# Designing a minibinder against a DUF5615 domain-containing protein

The target was a DUF5615 domain-containing protein from the Terrabacteria group.

Target sequence: MTRDNHEFTALYIKLYFDEDVSRKIMVNLRNRGYNVLHACEAEMLEKEDHEQLEFAIGQGRTVVTHNRDDFKELHKQYLDSERGHYGIIIAKRRRDNEIVIAKLLDLLNKVTASEIKSQLRYL

Starting minibinder sequence: MSREDMTLEELLADYAQVKTFYRNAVTMHKNGIAALARYIERKKAAGLEKDEKTIADIAAIAADVVAIKEYAKQLKKELKEVKKAIEEKLQ

The predicted pose of the binder on its target:
Amino acid sequence: MTRDNHEFTALYIKLYFDEDVSRKIMVNLRNRGYNVLHACEAEMLEKEDHEQLEFAIGQGRTVVTHNRDDFKELHKQYLDSERGHYGIIIAKRRRDNEIVIAKLLDLLNKVTASEIKSQLRYL
Amino acid sequence: MSREDMTLEELLADYAQVKTFYRNAVTMHKNGIAALARYIERKKAAGLEKDEKTIADIAAIAADVVAIKEYAKQLKKELKEVKKAIEEKLQ
Repeated sequence: MTRDNHEFTALYIKLYFDEDVSRKIMVNLRNRGYNVLHACEAEMLEKEDHEQLEFAIGQGRTVVTHNRDDFKELHKQYLDSERGHYGIIIAKRRRDNEIVIAKLLDLLNKVTASEIKSQLRYL
Repeated sequence: MSREDMTLEELLADYAQVKTFYRNAVTMHKNGIAALARYIERKKAAGLEKDEKTIADIAAIAADVVAIKEYAKQLKKELKEVKKAIEEKLQ
């Protein structure tokens, strides 16, 4: 058992940050022991939004993005086609990363991975 | 790399990292217990406590709470092992 490979797939949300979300936020949450992957680490920076969502699904991860319109449309498409996903979080762009970090921590402490499946949430 | 091959500087860095992960795992365990309790209360309030999916979800979340506790125990054991390796380097 390694320090950073433990899953907790029903309890704790595993996050996937698309390219628009700050790497500093990812590092902060990872240093707190949360499971976070960034598009830059997955070599997904040039991929389209649907590819980002499909990658996250294959990883069992909840997407965090600032791109409201495109991911709201993808969510609708997935619901209409009876396809599930592991959650989408649309975070408002903030000058201060600490605001986004605080909101993500609050969500992670109140919402289980089971509860966020196939949901769209706004921060 | 085994701890026998690590320098004192590397061991001290390893100890600090394990200590941070241990503290985080303890916090995650406490938060996990609270999250499970809130999930159960929310499902009871919705009249879903005997729903088949709810029961399965509770079991899975509870298993994760146990797993986090075991993970914290392993980190605590690792802290003791790294501390021992540091003490041996100082002899």

All structures here were predicted, and every binding outcome was computed from those models rather than measured.

1. The first variant combined D14E and M28Y in the binder's helix 1. D14 had formed a salt bridge with target R3, while M28 lay against target F8 and Y12, with a backbone hydrogen bond to Y12. Predicted binding was weaker, so the starting design remained the incumbent, the best design so far. The variant could not be placed reliably on the target. A rigid tyrosine may have fitted beside those aromatic rings less well than a flexible methionine, but the effects of the two swaps could not be separated.

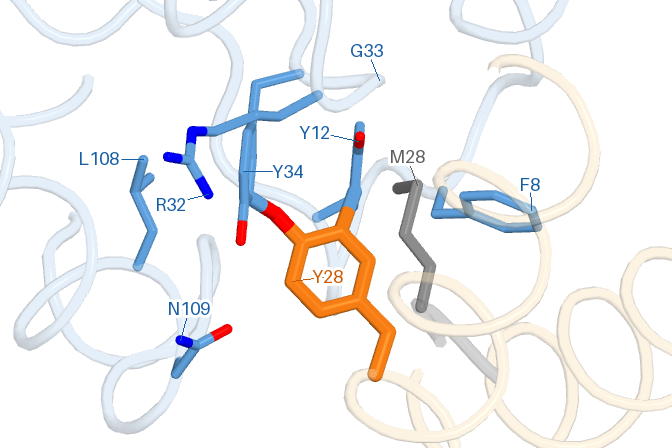
The M28Y swap, with the old side chain in gray, the new one in orange, and target residues including F8, Y12 and Y34 in blue. Here and below, any dashes link polar atoms that lie close in one sampled model; some don't hold up in repeat predictions, and the text doesn't count them.

2. L75E put a carboxylate in helix 2, in place of a leucine that had no consistent contact with the target. Computed binding went down, and the swap was dropped. No dependable binding mode emerged, and the contacts did not explain the loss. Possibly the leucine helped hold the binder's own helices together.

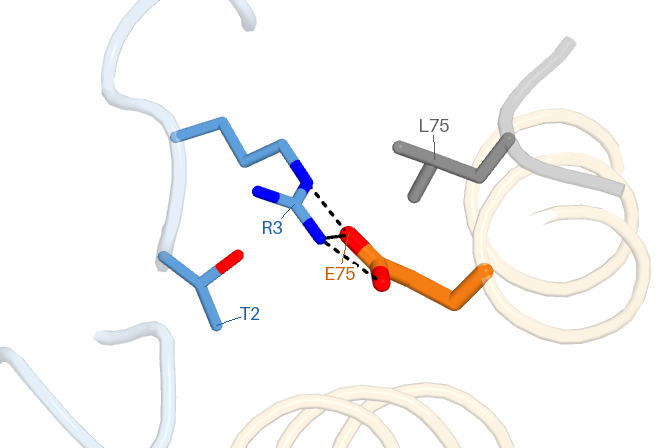
The L75E swap, shown with target T2 and R3.

3. G32L added a branched hydrophobic side chain to helix 1, where the glycine had only grazed target L11 and Y12. This variant was predicted to bind far more weakly than the incumbent, and its position on the target was uncertain. Light contact at a glycine can mean either a cavity to fill or a backbone too close to allow a side chain, and this result suggested the latter.

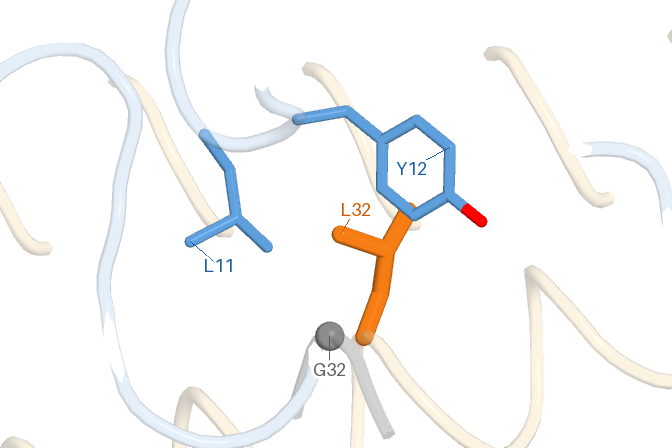
The G32L swap beside target L11 and Y12.

4. G32Y placed an aromatic ring at the same glycine, next to target L11 and Y12. Predicted affinity was much lower, and the glycine stayed. The model gave no trustworthy arrangement of the complex. Tyrosine can in principle pack well with leucine and another tyrosine, so the obstacle was more likely space than chemistry.

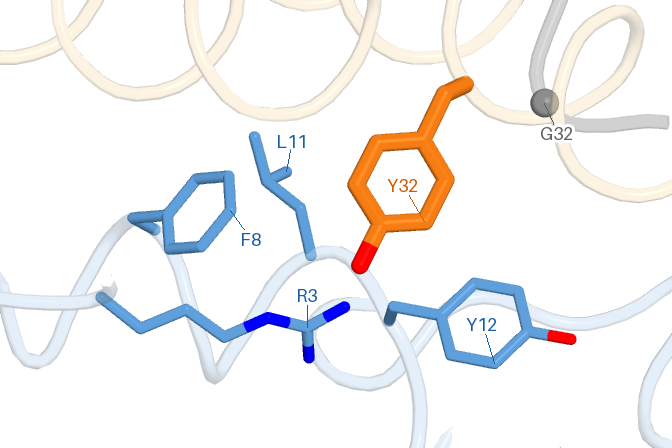
The G32Y swap with target R3, F8, L11 and Y12.

5. G32V brought a smaller, beta-branched side chain to the spot where the glycine brushed target L11 and Y12. Predicted binding was weaker than the incumbent's, though the drop was smaller than with leucine or tyrosine. Again the binder found no well-defined placement. Valine probably crowded the site less while still being too large.

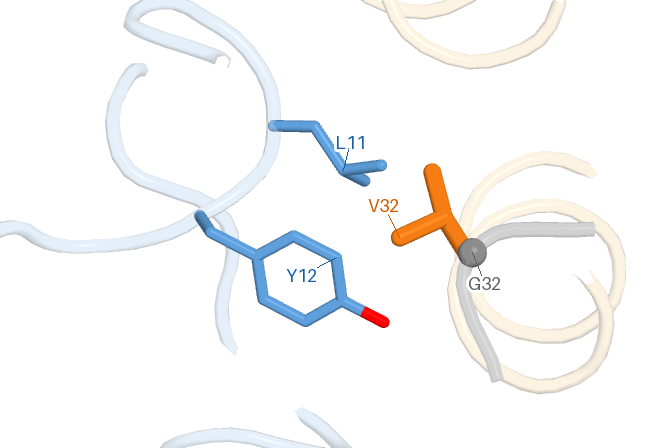
The G32V variant laid onto the earlier design's pose, with target L11 and Y12.

6. F21M and D64E changed helices 1 and 2 together. F21 had rested on target R3, while D64 packed against target F8 and L11 and hydrogen-bonded to the loop backbone at T9, A10 and L11. The pair was predicted to boost binding, and this variant became the incumbent. M21 kept the contact with target R3 and also reached R32 and G33, and binder T20 now met target R32. E64 preserved the aspartate's contacts and added packing on target A10. Methionine's flexibility and glutamate's longer reach were both plausible reasons, but neither swap was tested alone.

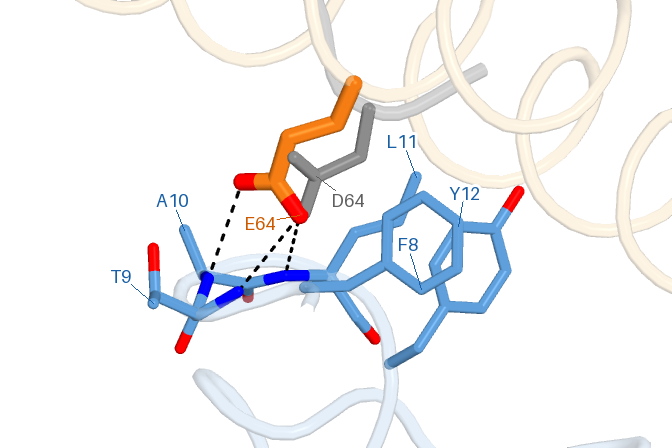
The D64E swap against the target stretch from F8 to Y12.

7. Y71Q exchanged a helix 2 tyrosine, which in the incumbent leaned on target D4 and H6, for a smaller polar residue. Computed binding went up, and the swap was carried forward with M21 and E64. Q71 had no lasting contact with the target, and the binder shifted. Target R3 lost its salt bridge with binder D14 and its packing with V18, but it also ceased to sit near the like charge of the binder's own R3. Removing the ring may have let the binder settle better or eased that repulsion, although no new contact accounted for the gain.

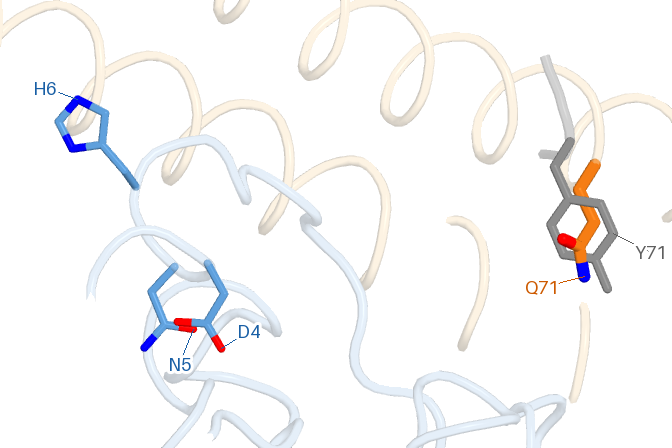
The Y71Q swap near target D4, N5 and H6.

8. M21E introduced a negative charge where the methionine now lay against target G33. Predicted affinity was far lower, so M21 was retained. The variant had no reliable docked structure to inspect. Phenylalanine and methionine had both been accommodated here, which suggested that the position preferred a nonpolar side chain, perhaps because a carboxylate would shed water without gaining a good partner.

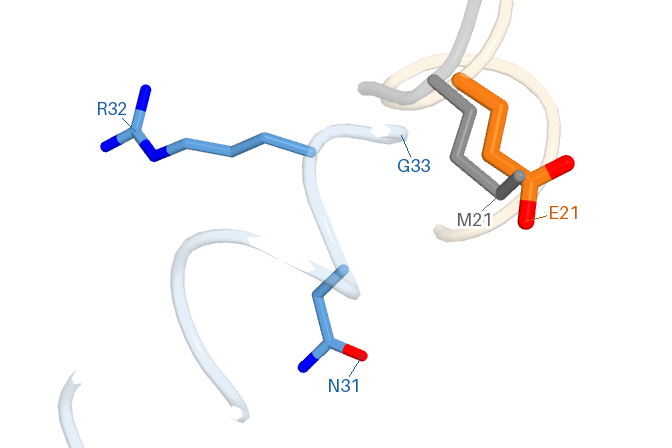
The M21E swap with target N31, R32 and G33.

9. H29I and G32F were made together in helix 1. H29 had only skimmed target Y12, and G32 was in similarly light contact with target L11 and Y12. Computed binding went down sharply, leaving the incumbent in place, and the modelled complex was poorly defined. The earlier swaps at binder position 32 made crowding by phenylalanine the likely cause, though H29I could have contributed.

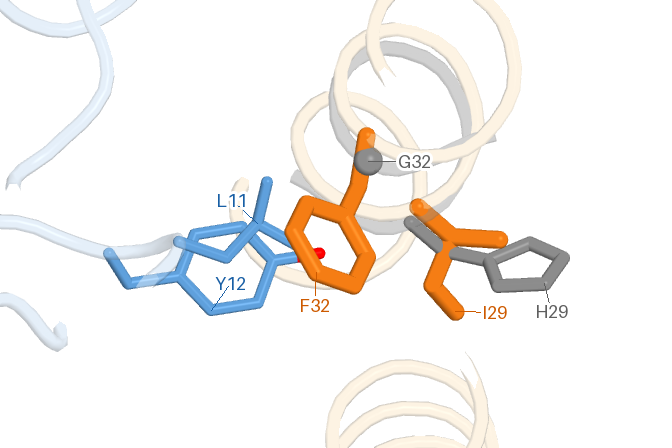
The variant carrying H29I and G32F, overlaid on the earlier design's pose with target L11 and Y12.

10. T27Y enlarged a helix 1 threonine that just reached target N109. The swap was predicted to diminish binding and was not kept. Y27 did pack against target N109, but the hydrogen bond from binder N31 to that same residue disappeared. The ring seemed to have gained its contact at the expense of a more useful polar one.

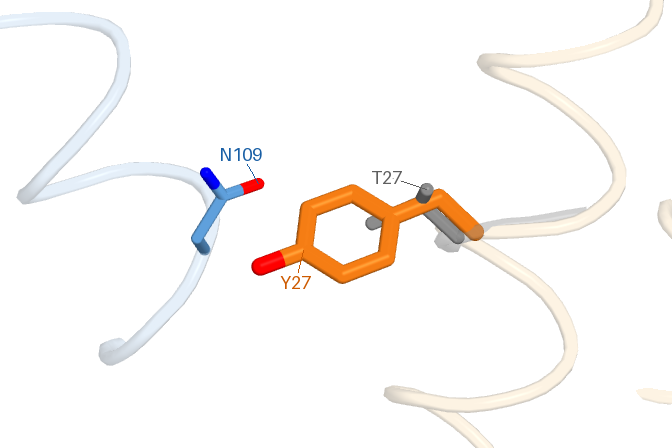
The T27Y swap next to target N109.

11. G32I set an isoleucine in place of the glycine bordering target L11 and Y12. Predicted binding was much weaker than the incumbent's, with no convincing placement of the binder. Aliphatic and aromatic replacements had now all fared poorly here, consistent with helix 1 needing to approach the target loop very closely.

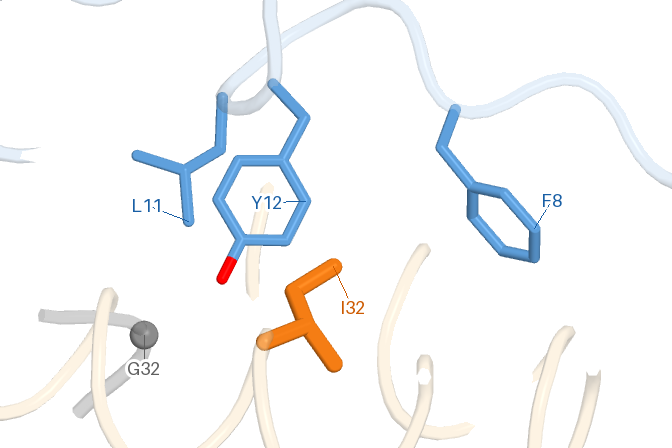
The G32I swap with target F8, L11 and Y12.

12. Q17N shortened by one methylene a helix 1 glutamine that lightly touched target N31. Predicted affinity was far lower, and the glutamine stayed. N17 made the same marginal contact, so the interface offered no explanation for so large a drop. Asparagine is a poorer helix former than glutamine, which may have played a part.

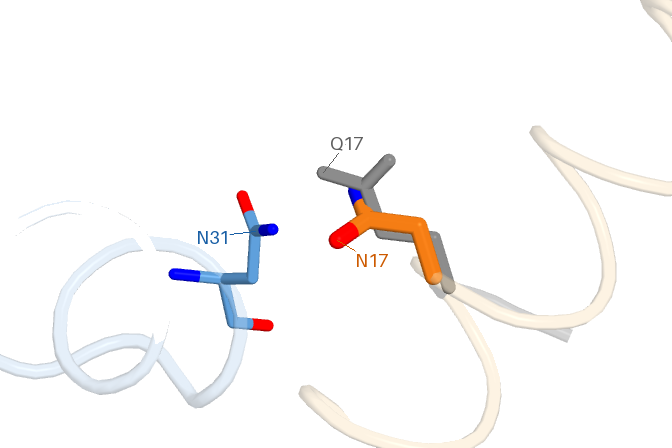
The Q17N swap beside target N31.

13. R38E reversed the charge of a helix 1 arginine that formed a salt bridge with target E115. Computed binding was essentially unchanged, and the incumbent kept its arginine. E38 made no persistent contact with the target. The bridge was apparently worth little, as is often true of ion pairs exposed to water.

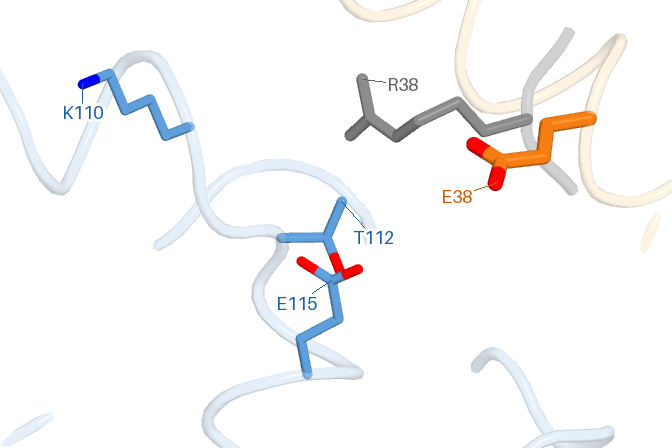
The R38E swap with target K110, T112 and E115.

14. A35L extended a helix 1 alanine that had been in glancing contact with target L11 and T112. The variant was predicted to bind more tightly and became the new incumbent. L35 nestled against target L11 and Y12 as well as N109, K110, V111 and T112. The binder shifted: its N24 moved a hydrogen bond from the backbone of target R32 to that of N31, and its N24 and M28 both came against target G33. Meanwhile binder T20 left target R32, and binder M21 left target G33. The leucine probably filled a hollow between two target segments that alanine was too short to occupy.

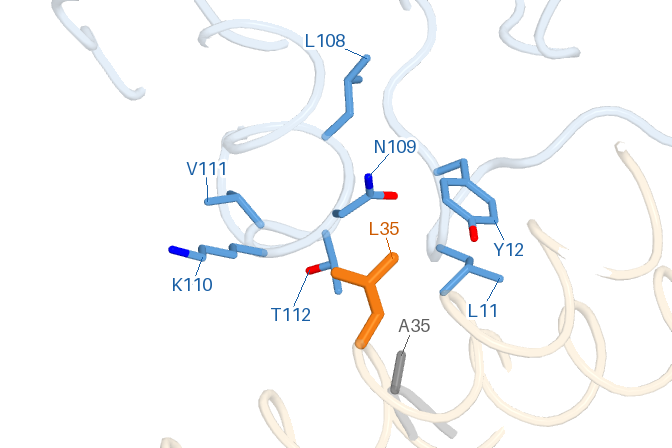
The A35L swap among target L11, Y12 and the stretch from L108 to T112.

15. A67G removed a helix 2 methyl group that scarcely met target H6. Predicted affinity stayed about level, and the swap was not adopted. G67 kept the faint contact, and binder D57 gained a hydrogen bond to target S114. Either that bond added little, or glycine's cost to the helix offset it.

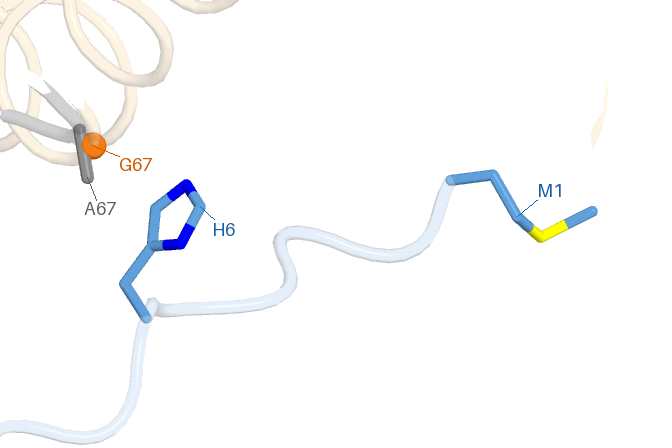
The A67G swap with target M1 and H6.

16. L35R and E64A came as a pair. L35 had been seated between target L11 and Y12 and the stretch from N109 to T112. E64 had packed against target H6, F8, A10 and L11, hydrogen-bonding to the backbone from T9 to L11 and to the T9 side chain. The pair was predicted to diminish binding greatly, so L35 and E64 stayed. No credible complex was obtained. Arginine presumably forced a charge into a snug site while alanine removed the hydrogen bonds to the loop, but their shares of the loss were unknown.

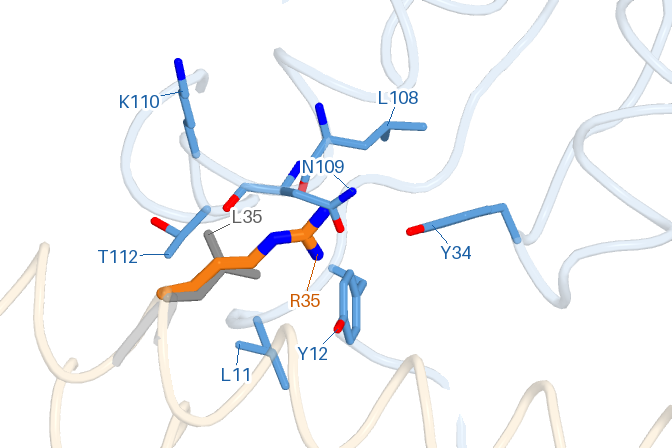
The L35R swap, with the variant laid onto the earlier design's pose, among target residues including L11, Y12, N109 and T112.

17. I55K put a lysine in helix 2, replacing an isoleucine that did not regularly touch the target. Predicted binding was about the same, and the incumbent stood. K55 likewise stayed out of the interface, which probably explained the indifference.

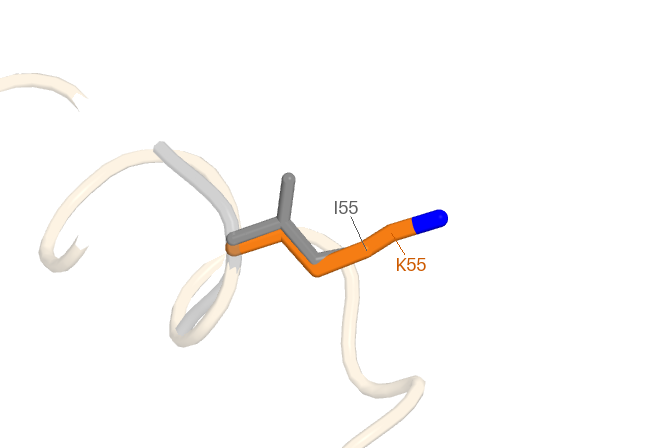
The I55K swap, with no target residue near enough to be drawn.

18. Q17E placed a charge of similar shape at the helix 1 glutamine, which by now had no stable target contact. Computed binding hardly moved, and Q17 was retained. E17 only brushed target R3, apparently too lightly to profit from the opposite charge. Taken with Q17N, made on an earlier incumbent, this hinted that length or helix preference mattered more here than charge.

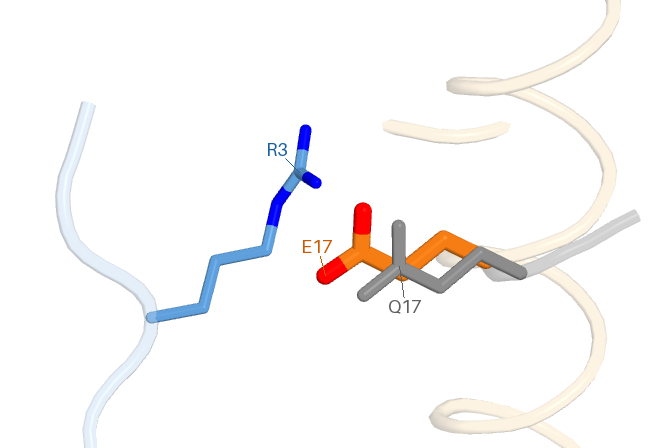
The Q17E swap near target R3.

The best design overall was variant 14, which carried F21M, A35L, D64E and Y71Q. It was predicted to bind far more tightly than the starting design, and its interface was modelled with confidence.

Final minibinder sequence: MSREDMTLEELLADYAQVKTMYRNAVTMHKNGIALLARYIERKKAAGLEKDEKTIADIAAIAAEVVAIKEQAKQLKKELKEVKKAIEEKLQ

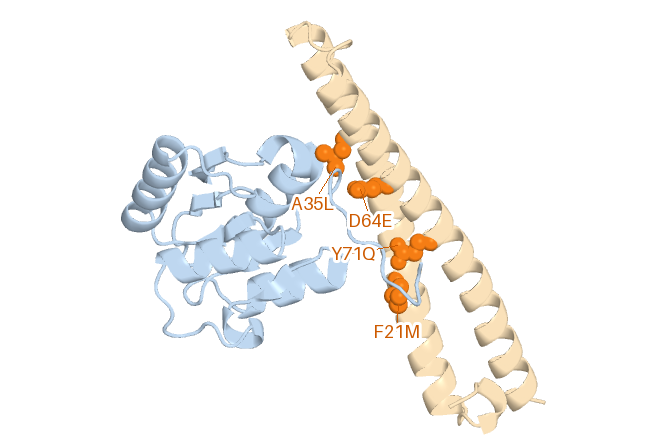
The whole final complex, with the target in pale blue, the binder in pale orange, and the side chains changed by F21M, A35L, D64E and Y71Q as orange spheres.

The predictions favored a binder that gripped the target loop from F8 to Y12 together with the segment from N109 to E115. On helix 1, that meant a leucine at 35 to span both regions, a glycine at 32 to allow a close approach to target Y12, and a flexible hydrophobic residue such as M28 against target Y12, G33 and Y34. On helix 2, it meant a carboxylate at 64 to hydrogen-bond to the loop backbone, surrounded by nonpolar I61, V65 and I68. Polar contacts completed the site, with binder N24 bonded to the backbone of target N31, binder N31 to target N109, and binder R42 paired with target E115, against which binder Y39 also packed.

Outside that core, the predictions preferred glutamine to tyrosine at binder position 71 and were indifferent to the swaps tried at 38, 55 and 67. They argued most consistently against bulk at 32, and also against glutamate at 21 or 75, asparagine at 17, tyrosine at 27, and arginine at 35 combined with alanine at 64.